The target is a CBM2 domain-containing protein from Sphaerimonospora thailandensis.

Target sequence: MRKCTPPAAPTCEVTYTVHGSWPQGFTTQVTLKNTGRKAIDGWSLKWSFLGGQKVVHDWNASLTQQGATVTAANAHHNKKIKPGHSVTFGFNGVSAPGANPTPDLFLLNGAACA

Starting minibinder sequence: LRRFRSPAAAAEARARFERLQGGGGDDRMSDDELRASVEKQLRYWDRLRRADPENRIARIYYRELREIARLLQ

Modelled complex:
């Protein structure tokens, strides 16, 4: 019999949307929602690209990238996210044509989001 | 040139920027932060559209950011 211990419900939800693409690049918006019961005060969102994408421009967050892994740190004005509230940031990236898969895991301050 | 930004124009600029680039959080950008962000993005999209005039997405973003910048003057 399989041991069944459900993981704790995530306290965040990420919506990752590519708003436009051209042959060598793309523009993306990322919405981070606080689905928990406590305010988030300072956030760092981390993901890994699966298709060799590289970040070249950002807004509403400060993005750094090491290899495939991107870290998005809050801007000054969106550092706090009340329960049920969201912030949206974005970035432009470059990739080979047709090579822009969506990341499959987002970590908010080290905890997995939905 | 007009020397003063109307409150209605500033509110419109902020709403258009948030629609284009997103917003949220408990604090909003100061007017100076908003102007700096609009300027940074305008430079980026202007370079992109000049490098590839066929890039319709870059033209659309550039045009909207120019209008937002005009409202913030």
């Amino acid at each position: 019999m399989r041991k069944c211990t459900p993981p704790a419900a995530p306290t965040c939800e990420v919506t990752y949307t590519v708003h436009g693409s051209w042959p060598q690049g793309f523009t993306t918006q990322v919405t981070l929602k606080n689905t928990g019961r406590k305010a988030i005060d300072g956030w760092s969102l981390k993901w890994s690209f699966l298709g060799g994408q590289k970040v070249v421009h950002d807004w509403n967050a400060s993005l750094t990238q090491q290899g495939a892994t991107v870290t998005a740190a809050n801007a000054h004005h969106n550092k706090k996210i009340k329960p049920g509230h969201s912030v949206t940031f974005g970035f432009n990236g470059v990739s080979a044509p047709g090579a822009n898969p969506t990341p499959d895991l987002f970590l908010l301050n080290g905890a997995a989001c939905a | 040139l007009r020397r003063f930004r109307s409150p209605a124009a500033a509110a419109e600029a902020r709403a258009r920027f948030e629609r284009l680039q997103g917003g949220g959080g408990d604090d909003r950008m100061s007017d100076d932060e908003l102007r700096a962000s609009v300027e940074k993005q305008l430079r980026y999209w202007d370079r992109l559209r000049r490098a590839d005039p066929e890039n319709r997405i870059a033209r659309i973003y550039y045009r909207e950011l120019r209008e937002i910048a005009r409202l913030l003057q």

Every structure and binding effect described here is a computer prediction, not a measurement.

## Mutant 1

Problem: The starting binder is our template until a mutant betters it. What verdict describes the predicted binding consequence of M29F/Y44R?

Solution: Decline, and a large one. The binder's loop residue M29 lies against target H77, while Y44 in helix 2 rests on target H57 and N92 and hydrogen-bonds to N92. The mutant cannot be placed reliably, and either swap could be responsible.

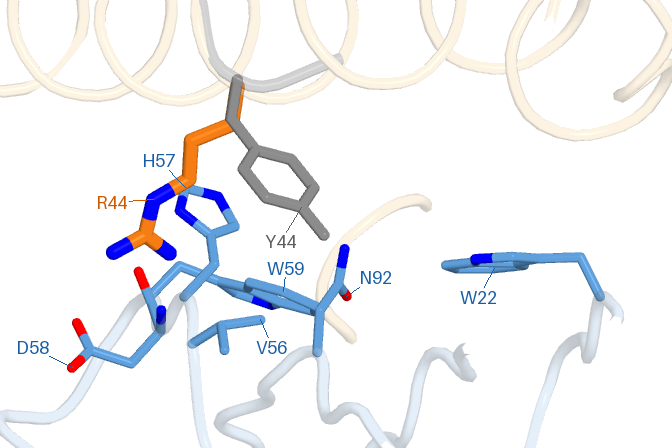
Y44R overlaid on the template's pose near target H57 and N92, with the old side chain gray, the new one orange and target residues blue. The close-ups each come from a single predicted structure, whose polar contacts are dashed; the text follows the consensus of the predictions, so the two can differ.

## Mutant 2

Problem: Would D26E/D27F bind any differently from the template?

Solution: Yes, far more weakly, by prediction. These binder loop residues pair their backbones with target K80 and H77, respectively, and D26 forms a salt bridge with target K82. No trustworthy complex emerges to show what the new side chains do.

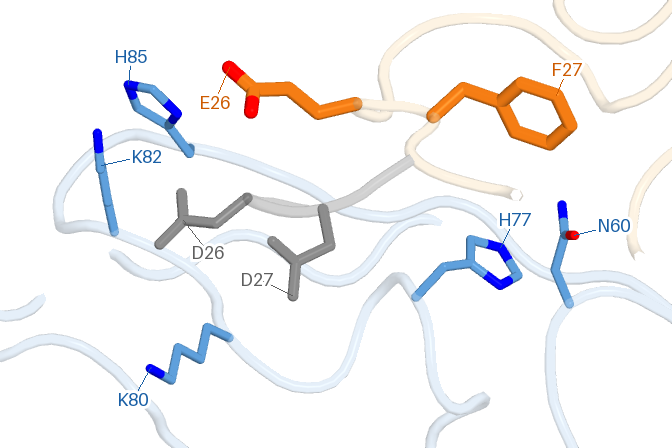
D26E/D27F on the template's pose, beside target H77, K80 and K82.

## Mutant 3

Problem: Does G25Q/W45S strengthen the binder's hold?

Solution: No, predicted binding gets much weaker, with no dependable placement. Binder G25 only grazes the target, whereas W45 in helix 2 covers target W22, T27 and N92. Serine probably cannot fill that space, though replacing glycine may also strain the loop.

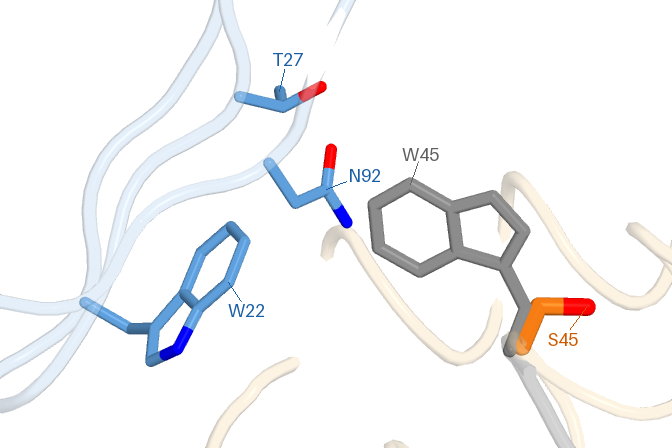
W45S on the template's pose, with target W22, T27 and N92.

## Mutant 4

Problem: Would D26E alone outcompete the template for the target?

Solution: Yes, plausibly: predicted binding improves. Glutamate keeps the backbone bond to target K80, the packing against K80 and K82, and the K82 salt bridge. It adds a hydrogen bond to target H85, presumably because its extra methylene gives the same charge a longer reach. This mutant becomes the template.

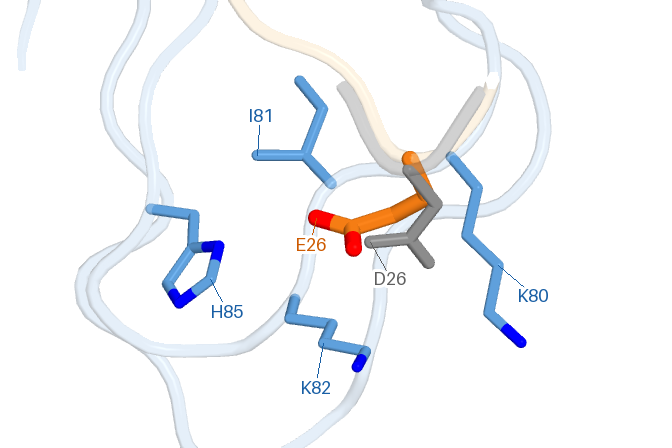
D26E among target K80, K82 and H85.

## Mutant 5

Problem: What does G22P/Y44S do to binding?

Solution: It greatly weakens predicted binding. Binder L20, Q21 and position 22 lose their backbone hydrogen bonds to target Q29, W59 and N60, perhaps because rigid proline distorts the turn out of helix 1. The small S44 still touches target H57 but no longer reaches N92.

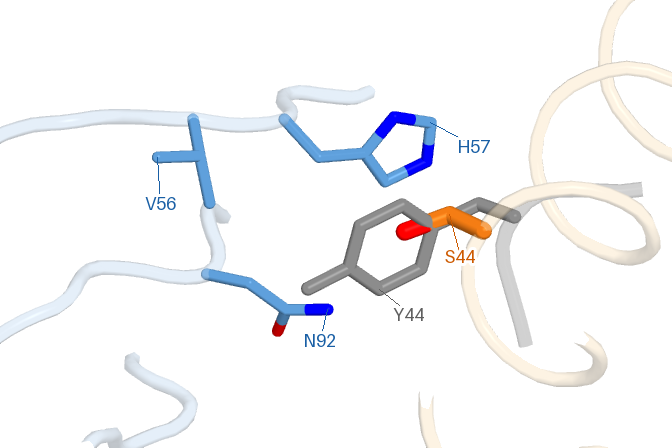
Y44S beside target V56, H57 and N92.

## Mutant 6

Problem: How does D27Q/M29S affect the thermodynamic favourability of binding?

Solution: It is predicted to fall sharply. Both original loop residues lean on target H77, so the swaps may loosen that grip, but the modelled complex is too uncertain to tell.

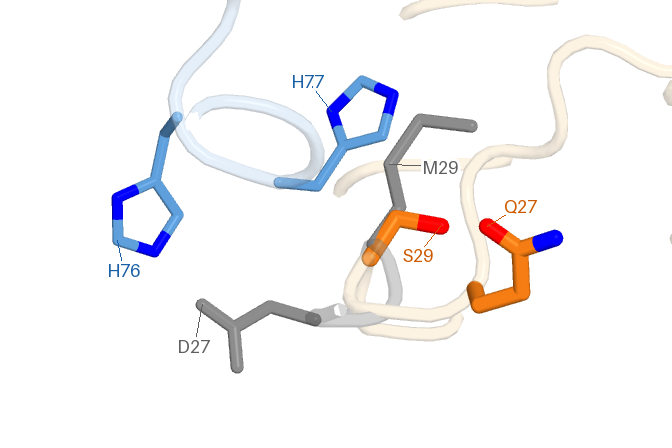
D27Q/M29S on the template's pose, near target H76 and H77.

## Mutant 7

Problem: What is the predicted binding consequence of E26D/Y61W?

Solution: Decline. The shorter D26 still lies against target K80 and K82, but loses its salt bridge and hydrogen bonds. In helix 3, binder position 61 moves from target T27 to W59. Undoing the helpful D26E probably explains part of the loss.

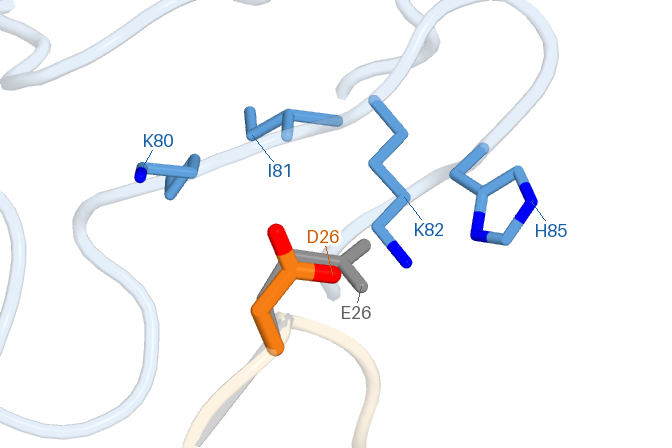
E26D beside target K80, K82 and H85.

## Mutant 8

Problem: Would R28F/Q41M change how the template binds?

Solution: Yes, it is expected to bind far more weakly. Binder position 28 still just brushes target H77, and position 41 in helix 2 still rests on target W59. Binder Q21 loses its backbone bond to target N60, but the contacts hardly explain so large a drop.

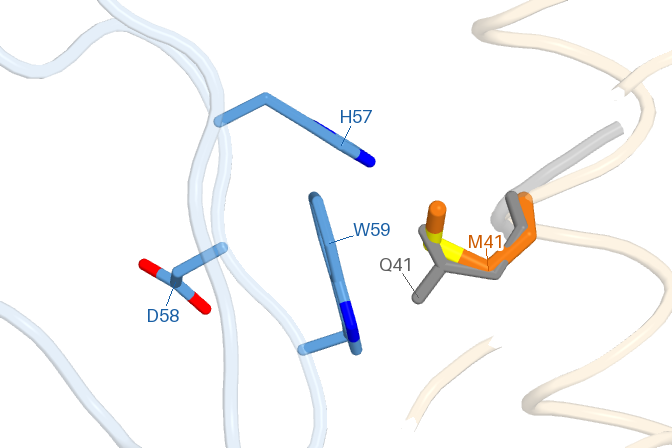
Q41M near target H57, D58 and W59.

## Mutant 9

Problem: Does D27H/I57L tighten the binder's grip?

Solution: No, computed binding gets much weaker. In the template, D27 holds target H77, and I57 in helix 3 sits against target G20 and W22. With no credible mutant complex, neither the new ring nor the altered branching can be singled out.

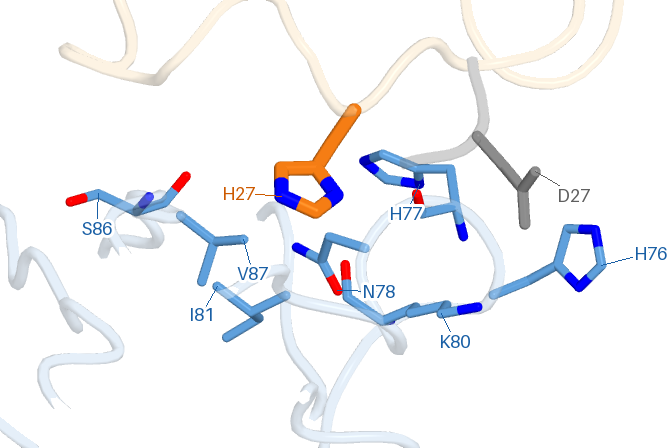
D27H on the template's pose, near target H76, H77 and N78.

## Mutant 10

Problem: Would Y44H/L48M outcompete the template?

Solution: No, it is predicted to lose heavily, and its placement is uncertain. Along helix 2, Y44 meets target H57 and N92, and L48 meets target W22. A smaller, more polar ring and a more flexible methionine may fit these surfaces less snugly.

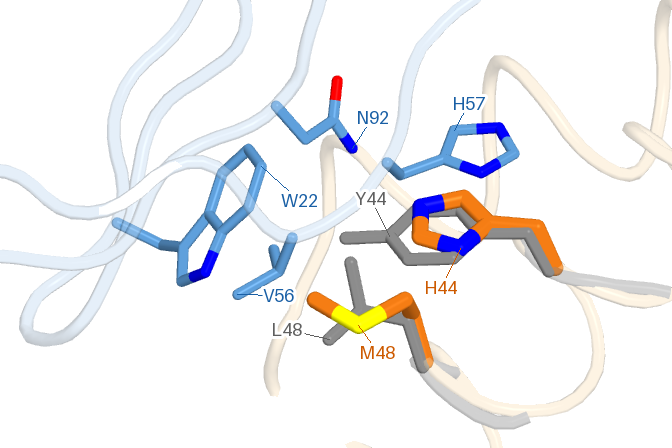
Y44H/L48M on the template's pose, with target W22, H57 and N92.

## Mutant 11

Problem: What does Y44F/N55A do to binding?

Solution: It strengthens predicted binding. Without the hydroxyl, F44 gives up the hydrogen bond to target N92, but keeps its packing on H57 and N92 and adds V56. In the loop before helix 3, A55 touches target W22 as asparagine did. Binder E54 gains contact with target P23, while binder I57 and Y61 leave target G20 and T27, respectively. Nonpolar packing may suit these spots, though neither swap is tested alone. Both enter the template.

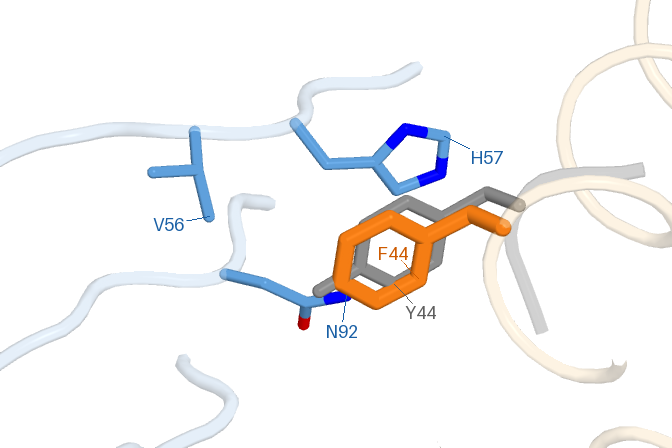
Y44F against target V56, H57 and N92.

## Mutant 12

Problem: How does Q21F/D27F affect the favourability of binding?

Solution: It goes up in the prediction. In helix 1, F21 loses glutamine's side-chain hydrogen bond to target W59 but sets an aromatic ring against that tryptophan, keeping the backbone bonds to W59 and N60. F27 retains its hold on target H77 and extends to K79.

Binder Q41 gains hydrogen bonds to target H57 and the D58 backbone, binder W45 shifts from target W22 to W59, and binder E26 lets go of target H85. Broader aromatic packing may outweigh the lost bonds. D27F also appeared in mutant 2, so its effect may depend on the surrounding sequence. Both swaps join the template.

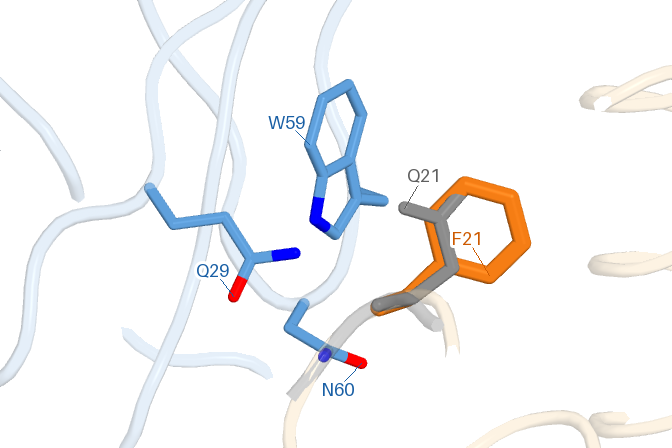
Q21F beside target Q29, W59 and N60.

## Mutant 13

Problem: Which word sums up the predicted binding effect of Q41M/I57D?

Solution: Decline, a steep one, with no reliable complex. Methionine cannot make Q41's side-chain hydrogen bonds to target H57 and D58, and aspartate puts a charge where I57 nestles against target W22 and T27. Either could be costly.

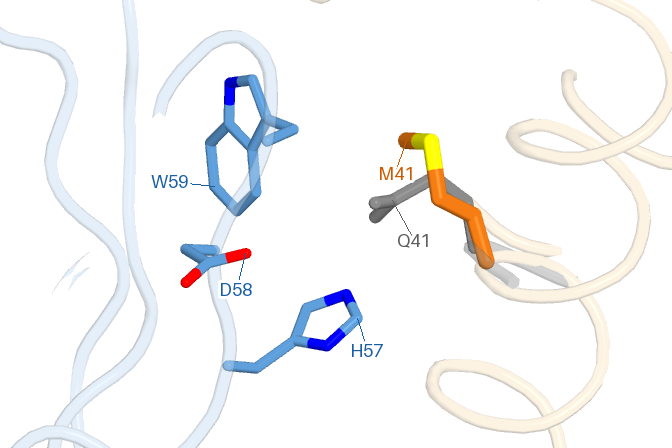
Q41M on the template's pose, near target H57, D58 and W59.

## Mutant 14

Problem: Would F21H/E26A bind differently from the template?

Solution: Yes, far more weakly in the model. H21 still lies on target W59, but its backbone bonds to target Q29 instead of W59 and N60. A26 loses target K80 and K82, and binder G23 and F27 lose their backbone pairing with the target. New contacts nearby evidently fail to compensate.

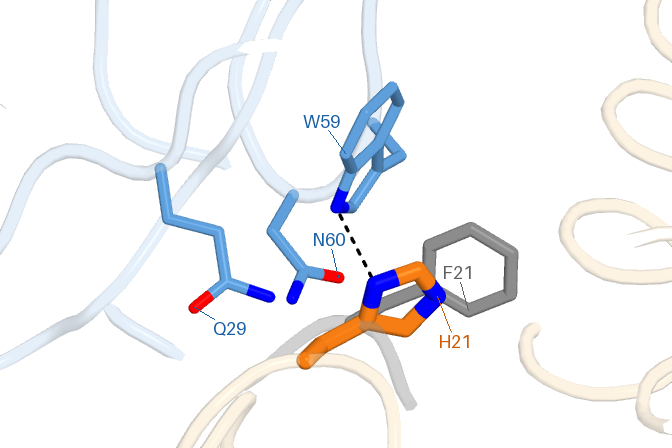
F21H with target Q29, W59 and N60.

## Mutant 15

Problem: Does E33T/F44Y strengthen the hold on the target?

Solution: No, predicted binding gets much weaker. In helix 2, position 33 loses a marginal contact with target H76. Y44 leaves target V56, H57 and N92 to hydrogen-bond with W59, while binder Q41 and W45 lose some packing. The hydroxyl may redirect the ring here, although earlier templates held tyrosine at the original site.

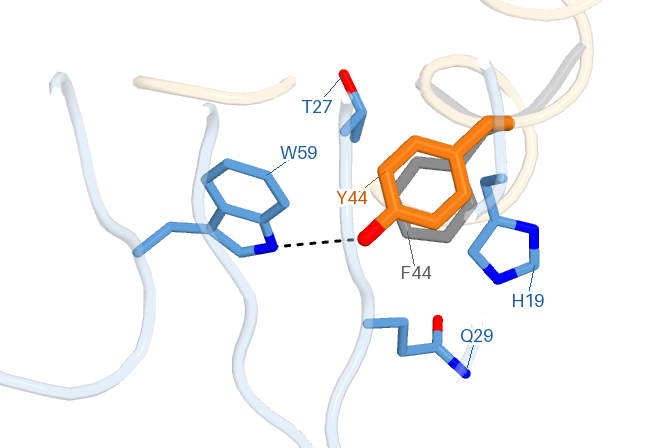
F44Y near target T27, Q29 and W59, with the template overlaid on the mutant's pose.

## Mutant 16

Problem: Would G22V/R28K beat the template to the target?

Solution: No, it is expected to lose by a wide margin. The backbone bond at binder position 22 switches from target N60 to T88, and binder F21, G23 and E26 lose theirs to target N60, T88 and K80. K28 skims target H77 as arginine did, making the branched valine the likelier cause.

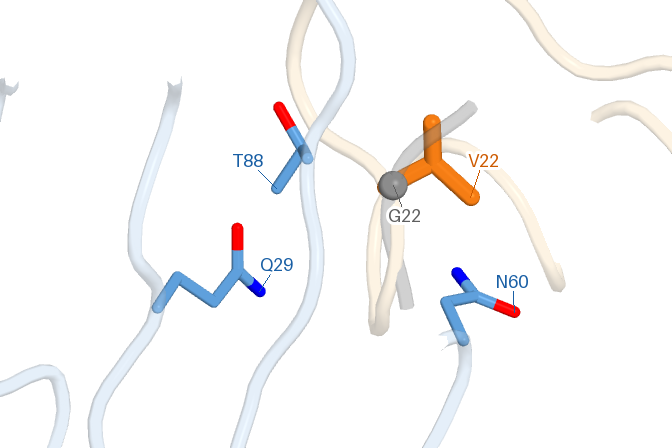
G22V among target Q29, N60 and T88.

## Mutant 17

Problem: What does E26S/F44K do to binding?

Solution: It severely weakens predicted binding and leaves the placement in doubt. Serine cannot form the salt bridge to target K82, and lysine brings a charged, flexible chain where a ring covered target V56, H57 and N92. Both may contribute.

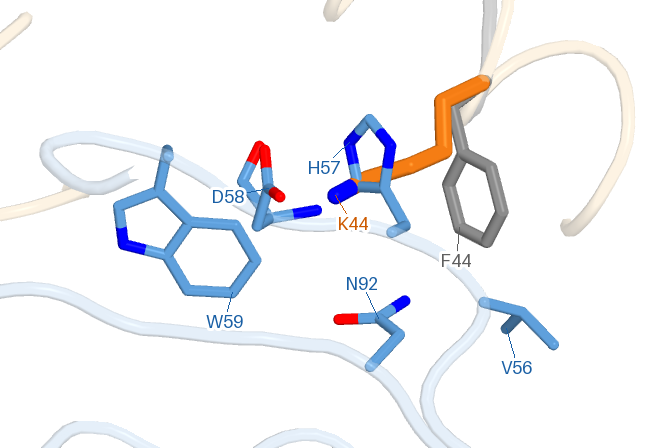
F44K on the template's pose, near target V56, H57 and N92.

## Mutant 18

Problem: How does the favourability of binding respond to F21W/G24M?

Solution: It drops steeply in the prediction. Tryptophan may be too bulky for F21's place on target W59, and methionine may crowd the loop where G24 passes target H77, N78, S86 and V87. No convincing complex is available to check either idea.

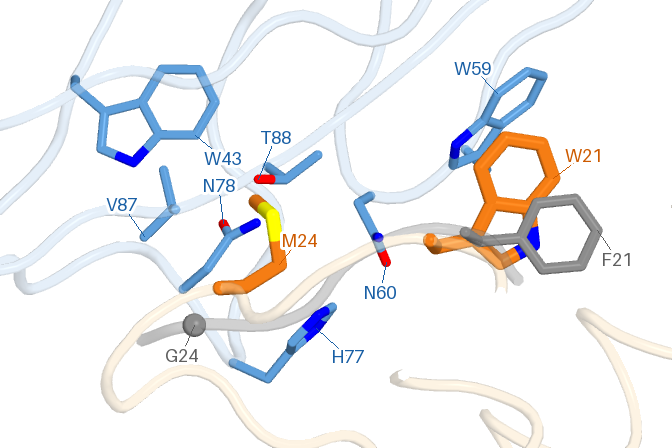
F21W/G24M on the template's pose, near target W59, N60, H77 and V87.

## Mutant 19

Problem: What verdict describes the predicted binding consequence of G22D?

Solution: Decline, and it is large. D22 loses glycine's backbone bond to target N60, binder L20 and F21 lose theirs to target Q29 and W59, and binder E26 pairs with target H77 instead of K80. This lone swap, together with the proline and valine mutants, suggests that the turn needs glycine's small size or backbone freedom.

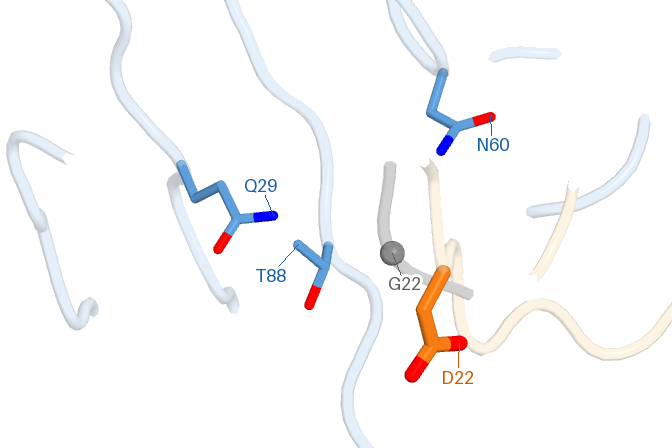
G22D beside target Q29, N60 and T88.

## What the target wants

The best design is mutant 12, carrying Q21F/D26E/D27F/Y44F/N55A, and its predicted binding is far better than that of the starting binder.

Its sequence: LRRFRSPAAAAEARARFERLFGGGGEFRMSDDELRASVEKQLRFWDRLRRADPEARIARIYYRELREIARLLQ

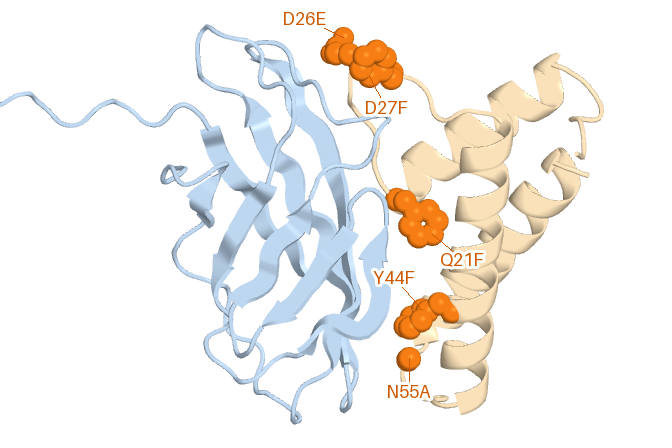
The final complex, with the target pale blue, the binder pale orange and side chains that differ from the start as orange spheres.

The predictions favor a binder whose residues 20 to 27 offer backbone hydrogen bonds to target Q29, W59, N60, T88, K80 and H77. Single swaps give the clearest lessons: keep glycine at 22, and prefer glutamate to aspartate at 26, facing target K82.

Paired swaps point less directly to phenylalanine at binder positions 21, 27 and 44, covering target W59, the H77 and K79 loop, and the patch of V56, H57 and N92. The favored design also keeps a positive K40 by target D58, a hydrogen-bonding Q41 by target H57, a large aromatic W45 over target T27, W59 and N92, and nonpolar L48, A55 and I57 around target W22.

The predictions argue against adding side chains to the binder's glycine-rich loop, removing the acid at 26, putting methionine at 41, placing small polar or charged residues at 44 or 45, and introducing a charge at 57.